Shaping a nanobody against a DUF2267 protein

The starting design is a 117-residue nanobody, modelled against a pair of neighboring helices and the loop between them on a DUF2267 domain-containing protein from Desulfocurvibacter africanus.

Target sequence: MSKISPFEQALINSMDWMREVQEELDLDEQNTYECLRAVLQALRDRLPVAEAATLGGKLPMVVRGIFYGGWTPARSVDVSGEDFLGDVANMLQNADGLEADPEQVARSVLRVLGRRLPKPDLDLIAEASPAMIRELLAA

Starting nanobody: QVQLQESGGGLVQPGGSLRLSCAASGFTISSHIMRWYRQAPGEEREFVAFILSSTGYTNYADSVKGRFTISRDNGKNTLYLQMNSLKPEDTAVYFCVANLGVTTLSWGQGTQVTVSS

Residues are numbered sequentially along each chain, not by an antibody scheme. The nanobody's CDR2 lies along the target helix bearing L85, A89 and N90, while CDR1 and nearby framework residues reach Q93 and the target's loop. CDR3 follows that acidic loop, E99 to D101, and extends to the target's L25 and L27. All structures here are computed rather than measured, as is every verdict on whether an edit helps, hurts or leaves binding unchanged.

What happens with I33Y in CDR1 and L105K in CDR3? Predicted affinity rises. Y33 rests against the target's D101 and P102, as isoleucine did, while K105 keeps leucine's contact with the target's E99 and adds a salt bridge. The binder's S54 gains a backbone hydrogen bond, though R35 loses its hydrogen bonds. Charge pairing and a broader ring could both help, but their shares cannot be separated. Both edits enter the running best.

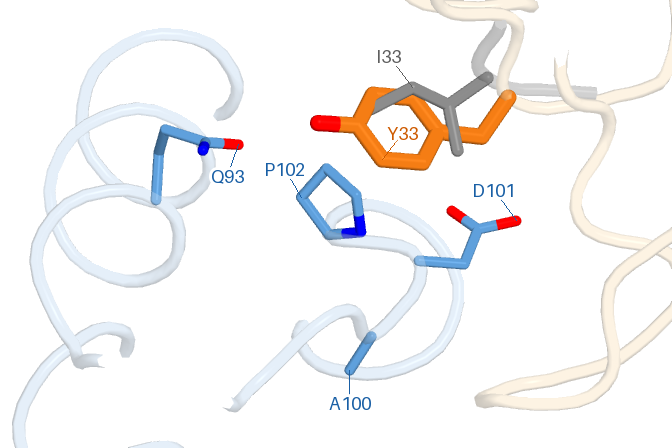
I33Y beside the target's Q93, A100, D101 and P102, with the old side chain gray, the new one orange and target residues blue. These views use one predicted model apiece and draw its polar contacts as dashes; the text goes by what most predictions agree on, which may be fewer bonds.

How does N99L in CDR3 fare? The calculation favors it, and it is carried forward. Asparagine hydrogen-bonded to the backbone of the target's E99 and touched D101, whereas leucine only grazes E99. The binder's R35 regains its bond to the target's Q93 and Y37 settles back against E99, although the S54 bond goes. The benefit may therefore come through leucine's neighbors.

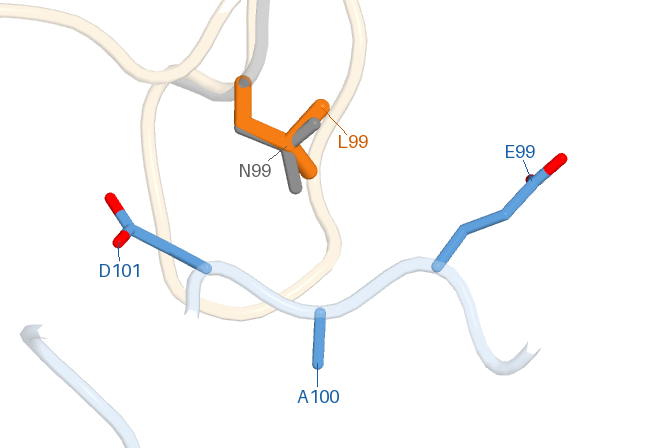
N99L near the target's E99, A100 and D101.

What about Y33S together with L52A in CDR2? The pair is strongly disfavored. In the running best, Y33 covers the target's A100, D101 and P102, and L52 meets L85 and P102. With both shortened, no reliable binding arrangement emerges. Stripping nonpolar surface from around the target's proline is a plausible cause.

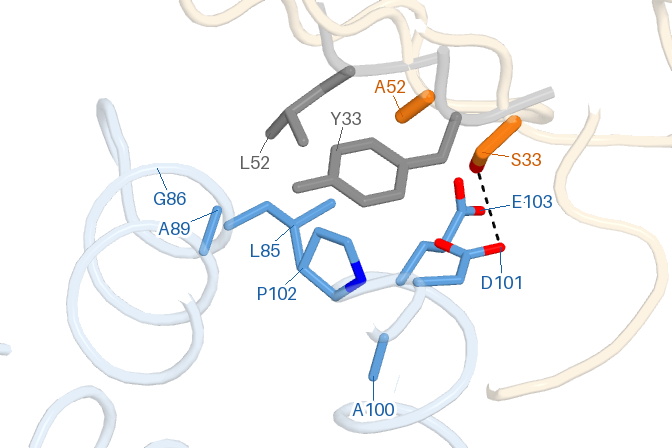
Y33S and L52A, with target residues including L85, A100, D101 and P102.

Where do Y33F and the CDR3 edit V102R lead? Predicted affinity falls sharply, and the nanobody's placement becomes uncertain. Phenylalanine keeps the ring that lay on the target's loop but lacks the hydroxyl. Arginine replaces a compact valine that touched the target's Q104 and shared a backbone hydrogen bond with D101. Either edit could be responsible.

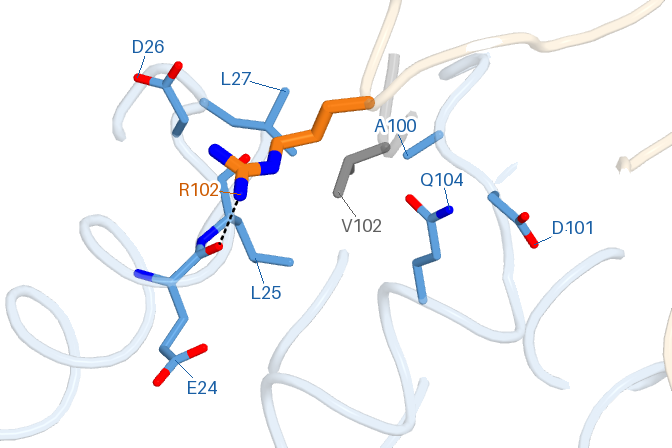
V102R near the target's E24 to L27, A100, D101 and Q104.

And Y33G with K105L? The modelled interface deteriorates badly, leaving no trustworthy pose to inspect. Glycine removes the side chain that covered the target's A100 to P102, and leucine cannot form lysine's salt bridge with the target's E99. Giving up both holds on the loop probably explains the drop.

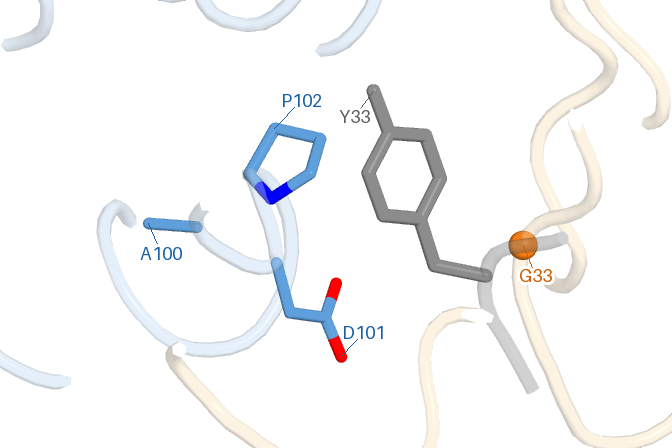
Y33G beside the target's A100, D101 and P102.

How does CDR3 respond to G101D and K105Y? The calculation comes down heavily against them. The glycine only brushed the target's D101 and Q104, and its replacement finds no lasting partner. Y105 still touches the target's E99, but trades the salt bridge for a bond to its backbone. The binder's V102 loses its backbone pairing and T103 leaves the target's A100. Making CDR3 more negative may push it off this acidic loop.

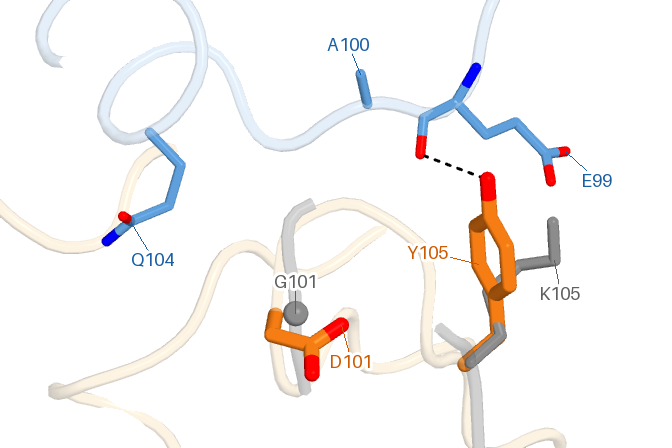
K105Y and G101D with the target's E99, A100 and Q104.

What does R35H in CDR1 do by itself? Predicted affinity drops steeply. Arginine hydrogen-bonded to the target's Q93, while histidine makes no consistent contact with the target. It is shorter and mostly uncharged, so it likely lacks the reach, and perhaps the charge, that suits this spot.

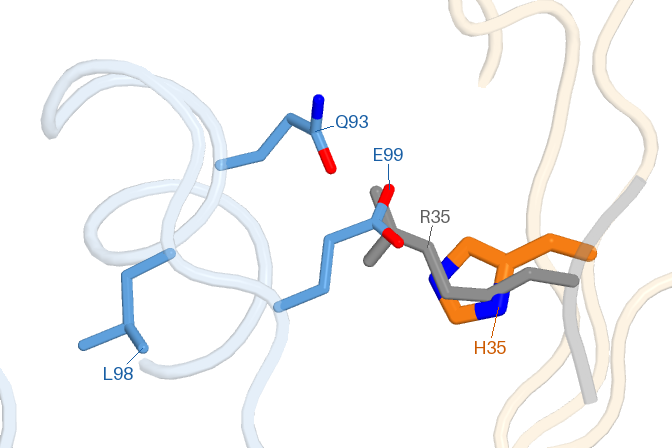
R35H near the target's Q93, L98 and E99.

What comes of Y57S in CDR2 plus T103H in CDR3? The modelled interface gets much worse. Y57 lay over the target's G86 and hydrogen-bonded to N90, but serine merely skims E82. H103 keeps threonine's contact with the target's L27 and bonds to the D26 backbone, while giving up A100. Losing the ring against the helix may be costly, though neither edit is tested alone.

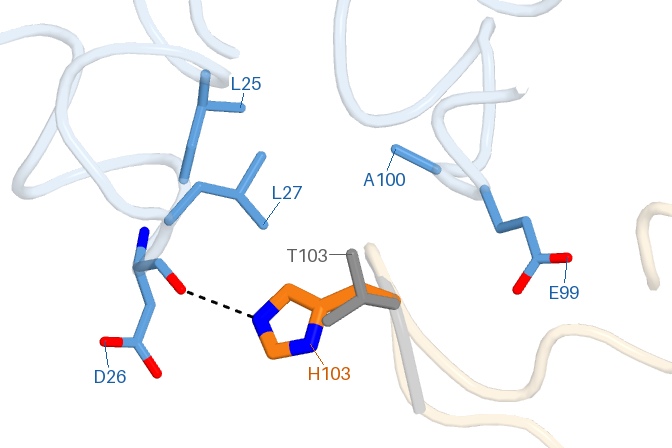
T103H among the target's L25, D26, L27, E99 and A100.

How does R35L compare with the running best? It is disfavored by the calculation. Leucine cannot hydrogen-bond to the target's Q93 and hardly reaches it, although the binder's F50 now touches that glutamine. The setback is smaller than with histidine, and both results suggest a preference for a long hydrogen-bond donor here.

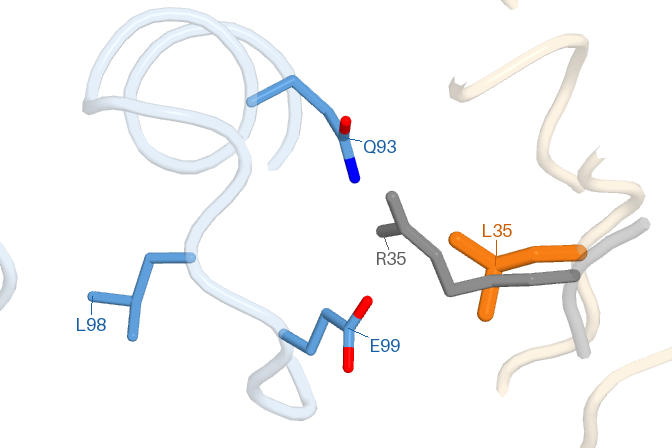
R35L near the target's Q93, L98 and E99.

What follows from S53K in CDR2 and L99E in CDR3? Predicted affinity falls a long way. Where serine just brushed the target's E103, lysine lies against it and forms a salt bridge with D101. However, the new glutamate, replacing a lightly touching leucine, sits close to the target's own E99. The binder's Y37 loses its hold on that residue, and Y33 slips off the target's A100. Repulsion between like charges may outweigh the new bridge.

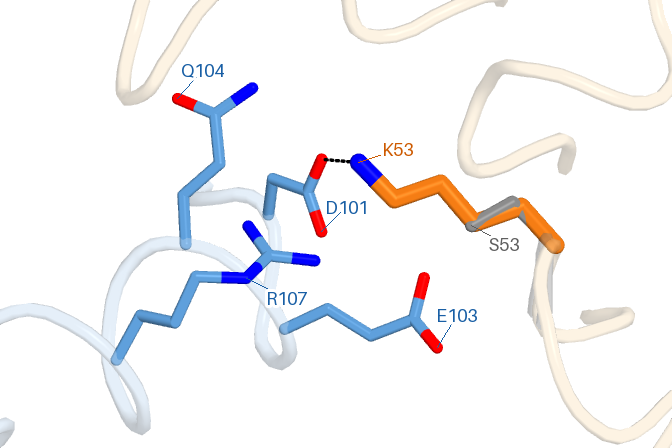
S53K with the target's D101, E103, Q104 and R107.

What is the effect of Y33V alone? The calculation strongly disfavors it and yields no dependable pose. Valine is hydrophobic, but probably too short to cover the target's A100 to P102 as tyrosine does. With nothing else edited, this shows directly how sensitive the prediction is to position 33.

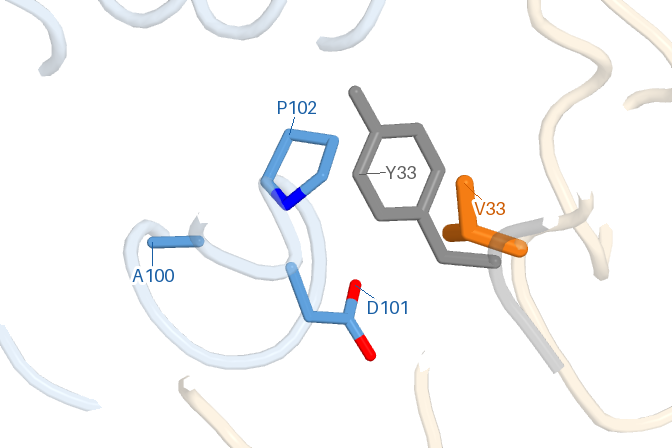
Y33V beside the target's A100, D101 and P102.

How about Y33S paired with K105A? The modelled interface deteriorates severely. Serine has only a faint touch on the target's D101 and P102, and alanine retains little contact with E99 and no salt bridge. The binder's Y37 and V102 also lose their hydrogen bonds to the loop. New contacts from its R35, F50 and L99 apparently do not compensate.

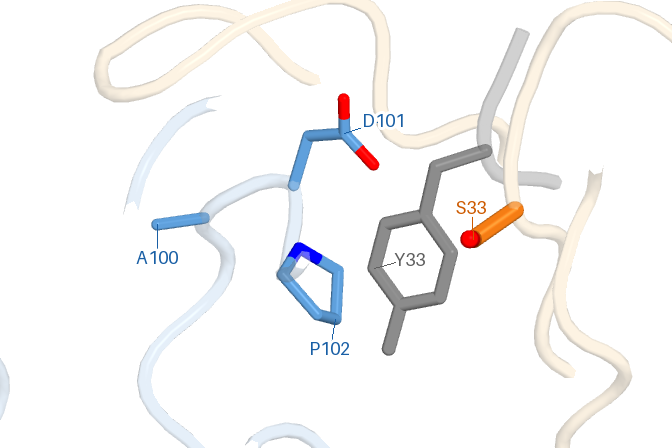
Y33S beside the target's A100, D101 and P102.

What do L52I and S53G do in CDR2? The modelled interface improves, and both join the running best. Isoleucine meets the target's L85 and P102 just as leucine did. Glycine gives up serine's slight contact with the target's E103, and the binder's V102 leaves Q104. These contacts do not explain the gain, though a different branch shape or a freer backbone might let the loop sit more comfortably.

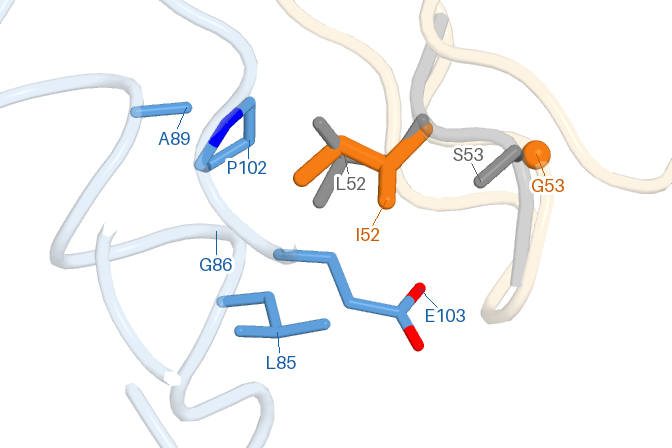
L52I and S53G near the target's L85, G86, A89, P102 and E103.

Where does Y33D with the CDR2 edit F50Y leave the design? Predicted affinity falls drastically, and the nanobody can no longer be placed with confidence. Aspartate swaps the ring beside the target's D101 for a potentially repellent charge. Tyrosine adds a hydroxyl where F50 made nonpolar contact with the target's A89. Either could hurt, and their effects are not separated.

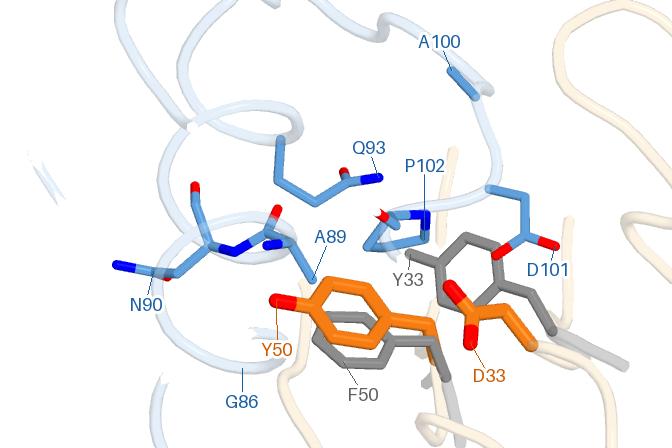
Y33D and F50Y, with target residues including A89, Q93, D101 and P102.

What happens with Y33W? It is disfavored, so tyrosine stays. Tryptophan keeps the contacts with the target's A100 to P102 and extends to A89 and E99. The binder's R35 gains a salt bridge to the target's E99 and V102 returns to Q104, but T103 loses L27. The larger ring may nudge CDR3 aside, so a broader contact need not be a better fit.

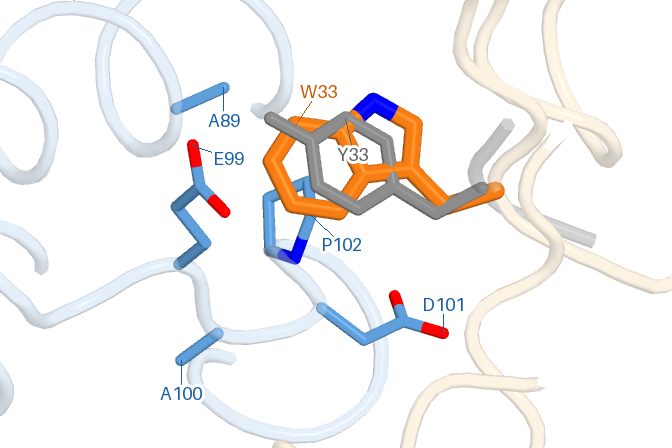
Y33W with the target's A89, E99, A100, D101 and P102.

The best design overall carries I33Y, L52I, S53G, N99L and L105K. The calculation favors it over the start by a wide margin and models its interface with confidence.

Final nanobody: QVQLQESGGGLVQPGGSLRLSCAASGFTISSHYMRWYRQAPGEEREFVAFIIGSTGYTNYADSVKGRFTISRDNGKNTLYLQMNSLKPEDTAVYFCVALLGVTTKSWGQGTQVTVSS

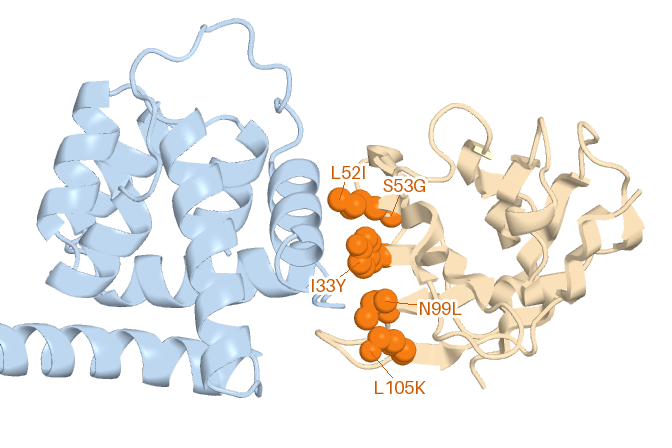
The final complex, with the target pale blue, the binder pale orange and side chains that differ from the start as orange spheres.

For this target, the predictions favor tyrosine at binder position 33, over the target's A100 to P102, and arginine at 35, reaching Q93. Those preferences rest on single edits, as does leucine over asparagine at 99. Paired edits support lysine at 105 opposite the target's E99, and isoleucine at 52 against L85 and P102, with glycine at 53.

The favored model also keeps the binder's F47, F50 and Y57 on the target helix, with Y57 and N59 hydrogen-bonded to N90. The binder's Y37 and S54 bond to the target's E99 and E103, while compact V102 and T103 hold CDR3 against the target's loop, L25 and L27. What the predictions suggest avoiding is a small or oversized residue at 33, a shorter one at 35, and added negative charge facing the target's acidic loop.